An exposed β-strand poses a double problem for a binder. Its backbone offers hydrogen bonds only to a partner lying in register, while its side chains mix greasy and charged groups that need different neighbors. The site on this acyl dehydratase from Pseudonocardia combined such a strand with nearby helices and loops, and the binder was a 66-residue miniprotein.

Target sequence: MHRQGPLTERTGEHFEDIPFDALTPGRTFRAELHLTEDLVREYGRLCGTADEPRTTVSPAVYCTFLPTFRALNGRLEQGTVHVEQRLEVRRAVPVGTVLEAETTVRSRQGTRRQVVLETVFTDDAGIVCTSTSTYLWGFARP

Starting binder: MPPTRIEFRLNLDEVDPAEVLEAQRTGSITFLYRGSIDDEPVEFTVRYVLSRMLPVPAVRPRRLDR

Computed backbone of the complex, before any changes:
């Protein structure tokens, strides 16, 4: 049994699923992503590389749903599947960096409940990474 | 310097919806993705940690060489 970490929903907090219908194409929202040592370590633990110290942040972190979770105070609908990902990584940043994350709903298609989210991660020097994530919202329904 | 481009996609034919739903109880599920890093083919495993209600890509890409 693992203890709670920065990627874990906290005890006593309840978050609603983000409804598919709330993800209107063109909708934009913002959050901060704090690339703390704890977050980077948690990604390393989940990836099986937790014992290796790192001074810069792995690009894998940019695939996270955290910016949307924090901006909308909601989680992925149960059964949602992450089907496609694109990253354009412009430069490495050190552990400890705080990024602005601006997410736009690029498309929503009702036939398969497909949602495409694009997040642009920036620091004081400009764009660090552009991340495009494709989900099938509630694909595996009870 | 040009950006590093990473792309990956899940083959839905390899996804069992019943297994995805069962993972809600067990806390995680592992998917196999295929894609590329700067047009070089790679394969990697993504672990969803569903008990945290956040999809977290969890596995370093491995090159697909022949």
């Amino acid at each position: 049994m693992h203890r709670q970490g920065p990627l874990t929903e906290r005890t006593g907090e309840h978050f609603e699923d983000i409804p598919f219908d709330a993800l209107t194409p063109g909708r934009t929202f913002r959050a901060e992503l704090h690339l703390t040592e704890d977050l980077v370590r948690e990604y390393g633990r989940l990836c099986g590389t937790a014992d290796e110290p790192r001074t810069t942040v792995s690009p894998a972190v940019y695939c996270t749903f955290l910016p949307t979770f924090r901006a909308l105070n909601g989680r992925l609908e149960q059964g949602t599947v992450h089907v496609e990902q694109r990253l354009e990584v412009r430069r490495a940043v050190p552990v400890g960096t705080v990024l602005e994350a601006e997410t736009t709903v690029r498309s929503r298609q009702g036939t398969r409940r497909q949602v495409v989210l694009e997040t642009v991660f920036t620091d004081d020097a400009g764009i660090v990474c552009t991340s495009t994530s494709t989900y099938l919202w509630g694909f595996a329904r009870p | 310097m040009p950006p590093t481009r990473i792309e990956f996609r899940l083959n839905l034919d390899e996804v069992d919806p019943a297994e995805v739903l069962e993972a809600q109880r067990t806390g995680s599920i592992t998917f196999l993705y295929r894609g590329s890093i700067d047009d070089e083919p790679v394969e990697f495993t993504v672990r969803y940690v569903l008990s945290r209600m956040l999809p977290v890509p969890a596995v370093r890409p491995r090159r697909l060489d022949r």

All structures and effects on binding described here were computed, and none has been checked by experiment.

At the start, binder T4, I6, F8 and L10 in the first strand made backbone hydrogen bonds with target V89, L87, Q85 and V83, respectively. The binder's helix lay against target loops around Q78 and A140, and its fourth strand met target Y43, L46 and C47. Each mutant was built from the running best and compared with it.

The first mutant, R47Q with R60I, was predicted to be neutral. Binder position 47, in the third strand, only grazed target L46 with either side chain. In the fourth strand, R60 gave up a salt bridge to target E52, and the isoleucine settled against target A60. A nonpolar contact may have offset the lost ion pair, or neither may have mattered much. The starting design remained the running best.

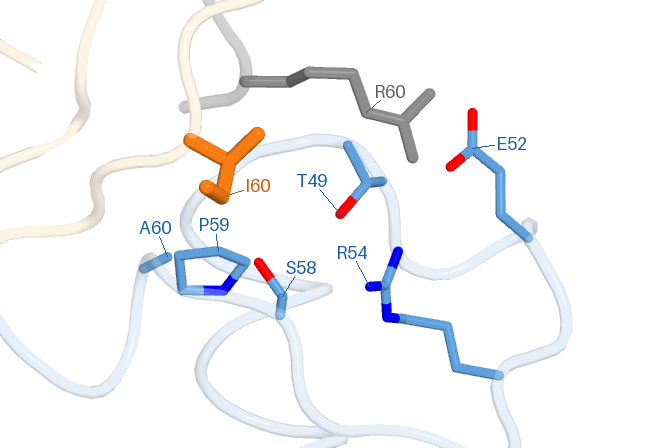
R60I beside target E52, P59 and A60, with the old side chain in gray, the new one in orange and target residues in blue. Here and below, any dashes link polar atoms that lie close in one sampled model; the text counts only contacts that most of the models share.

With E7Y and L54N, the modelled interface improved. Binder E7 had formed a salt bridge with target R86. Tyrosine kept contact with R86 while also lying against and hydrogen bonding to target E84, whose salt bridge to binder R9 became a simple contact. In a binder loop, L54 had touched target L7, L66 and F69, whereas asparagine hydrogen bonded to the backbone of L7 and L66. Either edit could have supplied the gain, and both entered the running best.

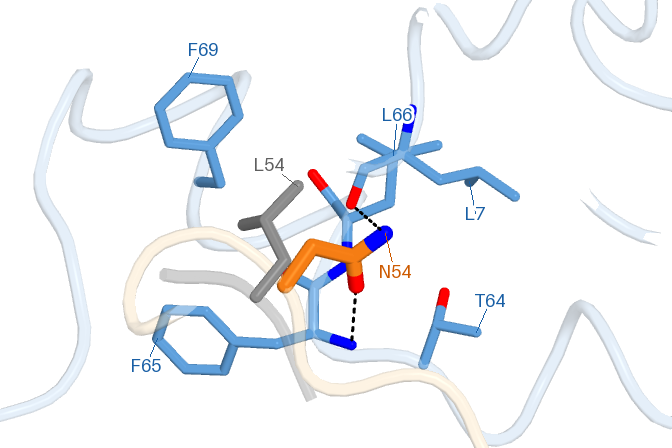
L54N among target L7, T64, L66 and F69.

Y7R with P17Y underperformed badly in silico and was discarded. Arginine at binder position 7 lost the contacts with target E84 and brought a positive charge close to target R86, a plausible source of repulsion. In the helix, P17 had touched target F139 and A140, but tyrosine met only F139. The pose shifted, and binder V20 left target G79 and V81, so the damage could not be traced to one site.

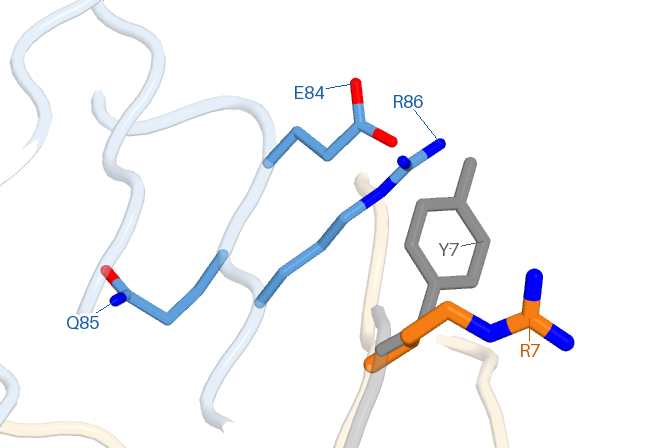
Y7R next to target E84, Q85 and R86.

F8D and R9E together were predicted to be severely deleterious, and the binder could no longer be placed reliably. Binder F8 had rested against target C63 and Q85, and binder R9 against target E84. Aspartate would be costly to bury where the ring had been, and glutamate would face another acid. Either could have upset the strand pairing, and neither was kept.

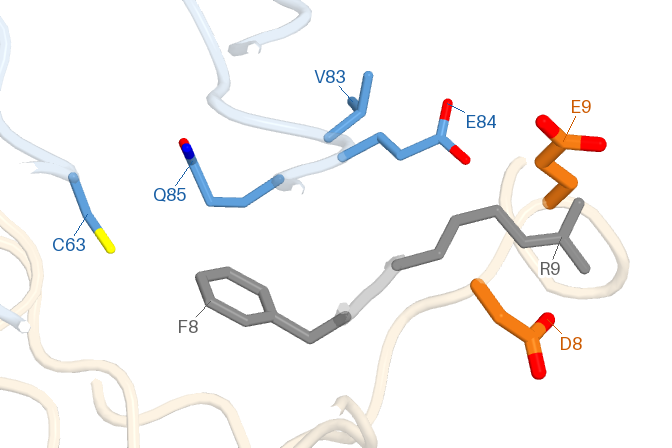
F8D and R9E laid onto the earlier design's pose, near target C63, V83, E84 and Q85.

The single edit L12F ranked far lower and was dropped. Binder L12, in the loop after the first strand, had fitted against target V83 and L136. Phenylalanine kept both neighbors and reached target R112, but elsewhere binder Y48 lost its hydrogen bond to target H82, and binder N54 lost its bond to the target L7 backbone. The larger, rigid ring probably fitted this spot less well, despite touching more of the target.

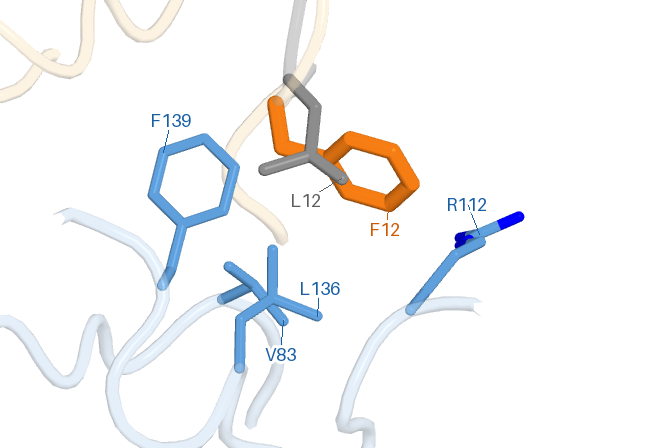
L12F with target V83, R112, L136 and F139.

L21K with P55R was predicted to be harmful. In the binder's helix, L21 had lain against target A140, R141 and P142, where lysine made only glancing contact. The loop residue P55 had leaned on target L76, and arginine scarcely reached L76 or Y43. Both edits replaced a snug nonpolar group with a flexible, charged one, which likely loosened the fit. The running best was unchanged.

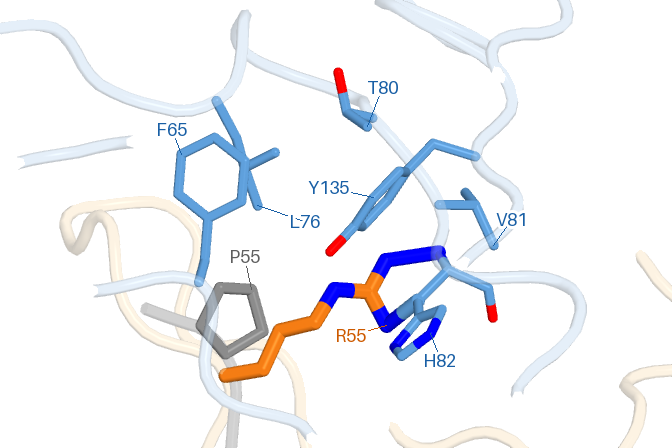
P55R near target F65, L76, H82 and Y135.

V20L caused a large deterioration of the modelled interface and was rejected. Binder V20 had nestled among target G79, V81 and A140, but leucine merely brushed A140. The pose moved, separating binder P17 from target F139 and A140, and binder L12 from target L136. Since both side chains are hydrophobic, shape was the likely cause: one extra carbon and a different branch point seemed enough to push the helix away.

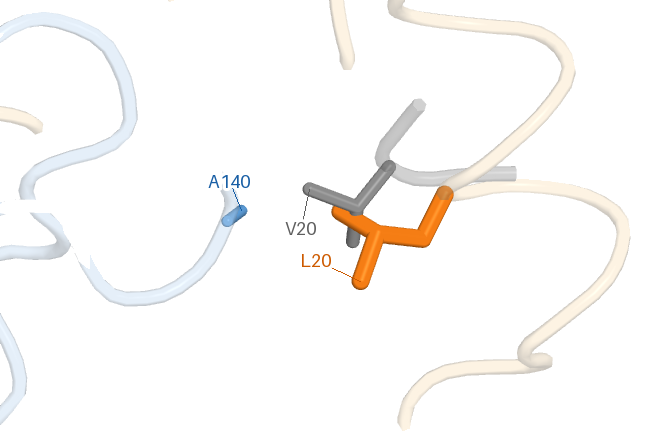
V20L beside target A140, with the old binder laid onto the new pose.

Y33I was predicted to be harmless, though it offered no gain and was not retained. From the second strand, binder Y33 had hydrogen bonded to the backbone of target H82, while isoleucine made no lasting contact. Binder Y48 picked up a bond to that same backbone, which may explain why the loss was tolerated.

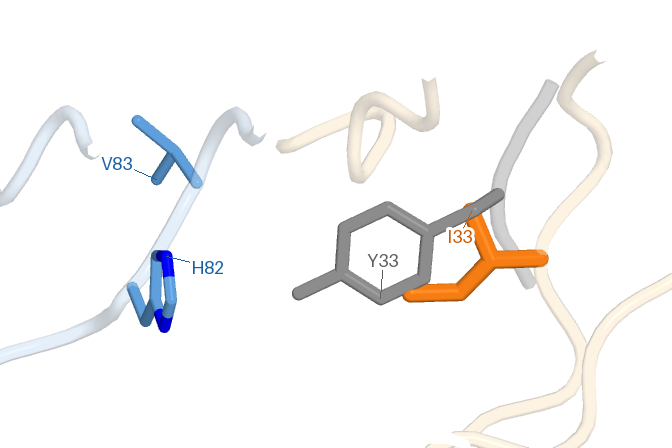
Y33I near target H82 and V83.

Q24K with P57M outperformed the running best in silico and replaced it. In the binder's helix, lysine touched target Q78 as glutamine had. In the fourth strand, P57 had contacted target T64 and made a backbone hydrogen bond to target Y43, whereas methionine only skimmed target A60 and T64. Binder R5 gained contact with target E88, but binder N54 lost some of its hold on target L7 and L66. These contacts did not account for the improvement.

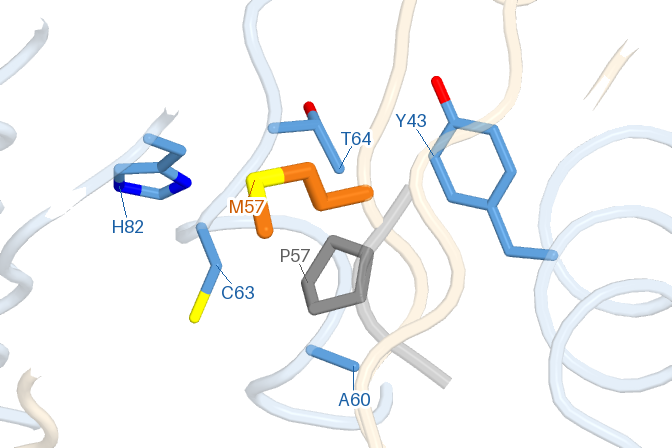
P57M among target Y43, A60, C63, T64 and H82.

The mutant combining I6T and P17V ranked lower and was set aside. Threonine preserved the backbone pairing of binder position 6 with target L87 but lost isoleucine's side-chain contact with it. Valine at binder position 17 kept target A140 and lost F139. Each edit gave up a hydrophobic contact, so either could have contributed.

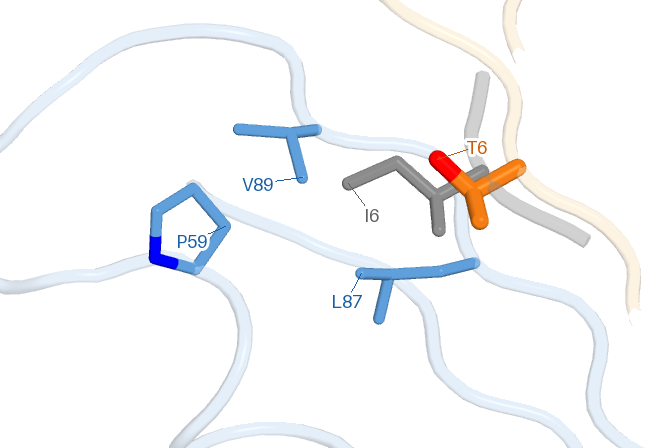
I6T beside target P59, L87 and V89.

The reversal M57P was predicted to be deleterious, so methionine stayed. Proline contacted target C63 in place of methionine's light touch on target A60 and T64, and binder R5 lost target E88. This isolated a predicted benefit of M57 in the presence of K24. Proline lacks an amide hydrogen and constrains the backbone, so it may have suited this strand less well, although the contacts left the cause uncertain.

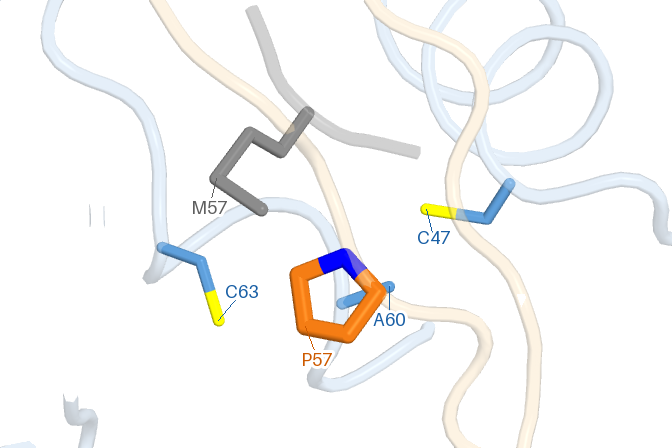
M57P near target C47, A60 and C63, with the old binder laid onto the new pose.

I6V with L50T ranked level with the running best and was not adopted. Valine at binder position 6 kept both the backbone pairing and the side-chain contact with target L87. Binder position 50, in a loop, had no persistent target contact before or after. Valine and threonine are similar in shape, so the contrast with I6T suggested a preference for a nonpolar side chain, though both mutants carried another edit.

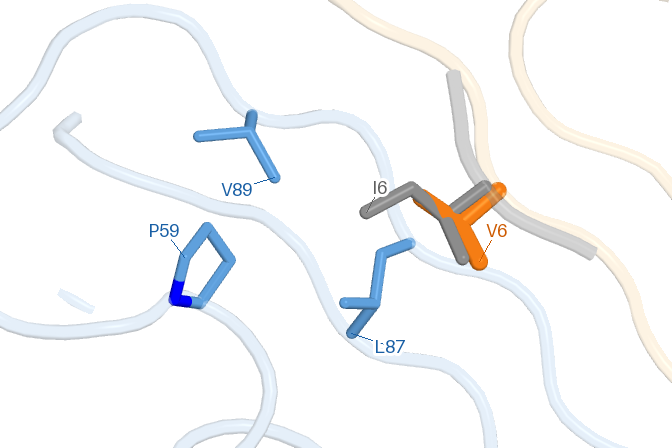
I6V beside target P59, L87 and V89.

L12F, now made on the updated running best, was predicted to be harmful and was again dropped. Binder L12 had touched target V83, L136 and F139. The ring kept L136 and reached target R112, but lost V83 and F139. The penalty was smaller than before, yet results in two backgrounds supported the inference that leucine fitted this patch better.

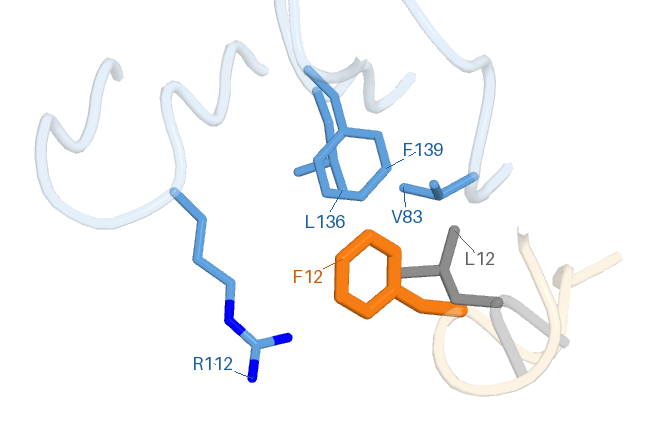
L12F in the updated binder, with target V83, R112, L136 and F139.

F8R with L10M ranked far lower, yielded no dependable binding arrangement and was discarded. Binder F8 had contacted target C63, H82 and Q85, and binder L10 had lain against target V83, with both also pairing through the backbone. Together with F8D, this suggested that position 8 accepts neither sign of charge, but neither substitution was made alone, and L10M may have shared the blame.

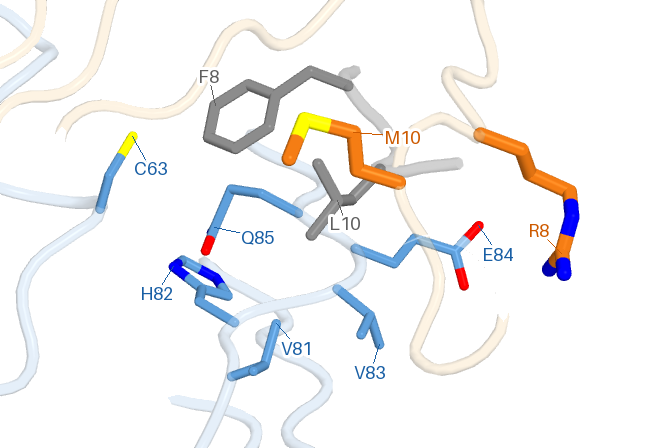
F8R and L10M laid onto the earlier design's pose, near target C63, H82, V83 and Q85.

Under R5Y and L21A, the modelled interface deteriorated sharply, and neither edit was kept. Binder R5 traded a salt bridge with target E88 for a tyrosine hydrogen bond. Binder L21 had contacted target A140, R141 and P142 and made a backbone hydrogen bond to target Q78, and alanine retained none of this. Binder P17 and V20 also lost contacts. As with L21K, removing leucine appeared to loosen the helix, though the lost salt bridge could also have counted.

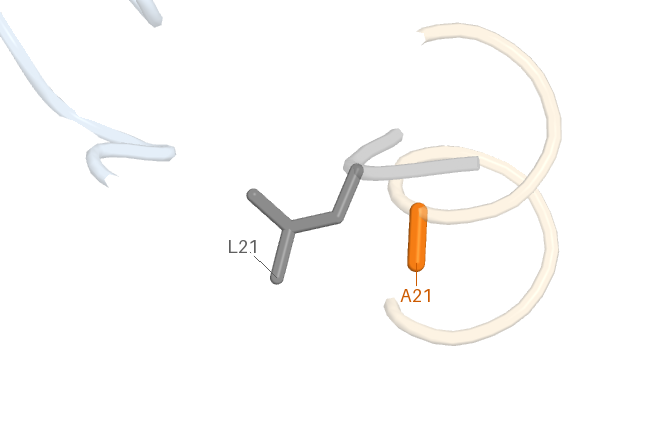
L21A with the old binder laid onto the new pose and no target residue close enough to be drawn.

F8M with Y48R was predicted to be neutral, leaving the running best in place. Methionine at binder position 8 kept the backbone pairing and side-chain contact with target Q85, while losing target C63 and H82. Arginine at binder position 48 exchanged tyrosine's contact with H82 for a hydrogen bond to the backbone of target T80. Position 8 therefore seemed able to manage without a ring when its side chain stayed nonpolar.

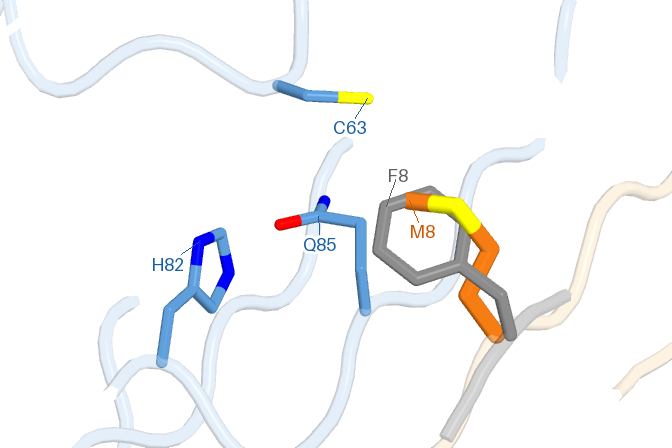
F8M among target C63, H82 and Q85.

Y48H was predicted to be beneficial and became the running best. In the binder's third strand, histidine lay against target H82 just as tyrosine had. The gains appeared elsewhere: binder M53 met target F15, binder V56 met target L7, and the backbone of binder M57 hydrogen bonded to target Y43. The smaller ring may have let the neighboring loop and strand settle closer.

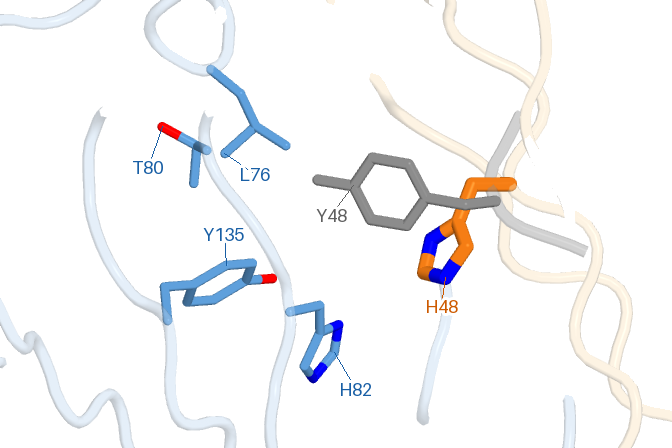
Y48H beside target L76, T80, H82 and Y135.

This mutant was the best overall. It carried E7Y, Q24K, Y48H, L54N and P57M, ranked far higher than the start, and had a confidently predicted interface.

Final binder: MPPTRIYFRLNLDEVDPAEVLEAKRTGSITFLYRGSIDDEPVEFTVRHVLSRMNPVMAVRPRRLDR

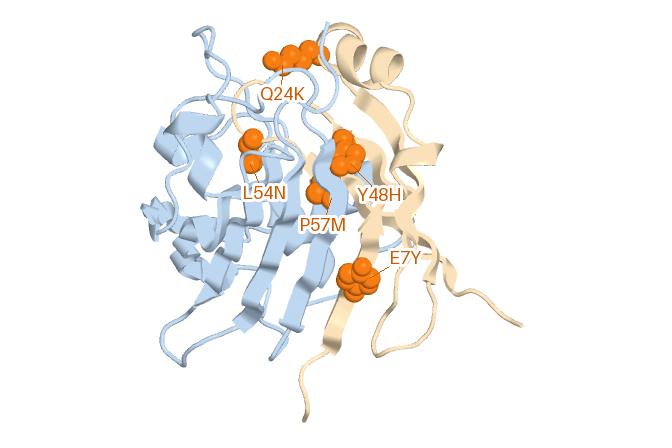
The final complex, with the target in pale blue, the binder in pale orange and side chains that differ from the start as orange spheres.

Against this target, the predictions favored a binder strand paired through positions 4, 6, 8 and 10 with target V83 to V89. Along it, they favored isoleucine or valine at 6, phenylalanine or methionine at 8, and tyrosine at 7 across target E84 and R86. Mutants with a charge at 8, or with arginine at 7 facing target R86, fared very poorly, although each also carried a second edit.

Beyond the strand, the predictions favored closely fitting aliphatic side chains: leucine at binder 12 against target V83 and L136, valine at 20 among target G79, V81 and A140, and leucine at 21 along target A140 to P142. Phenylalanine at 12 and leucine at 20 were disfavored, as were mutants that shortened or charged 21. Histidine was preferred to tyrosine at binder 48 beside target H82, and methionine to proline at 57 near target C63 and T64. N54 and K24 came in with other edits and had no separately established benefit, while binder positions 33, 47, 50 and 60 appeared tolerant of the changes tried.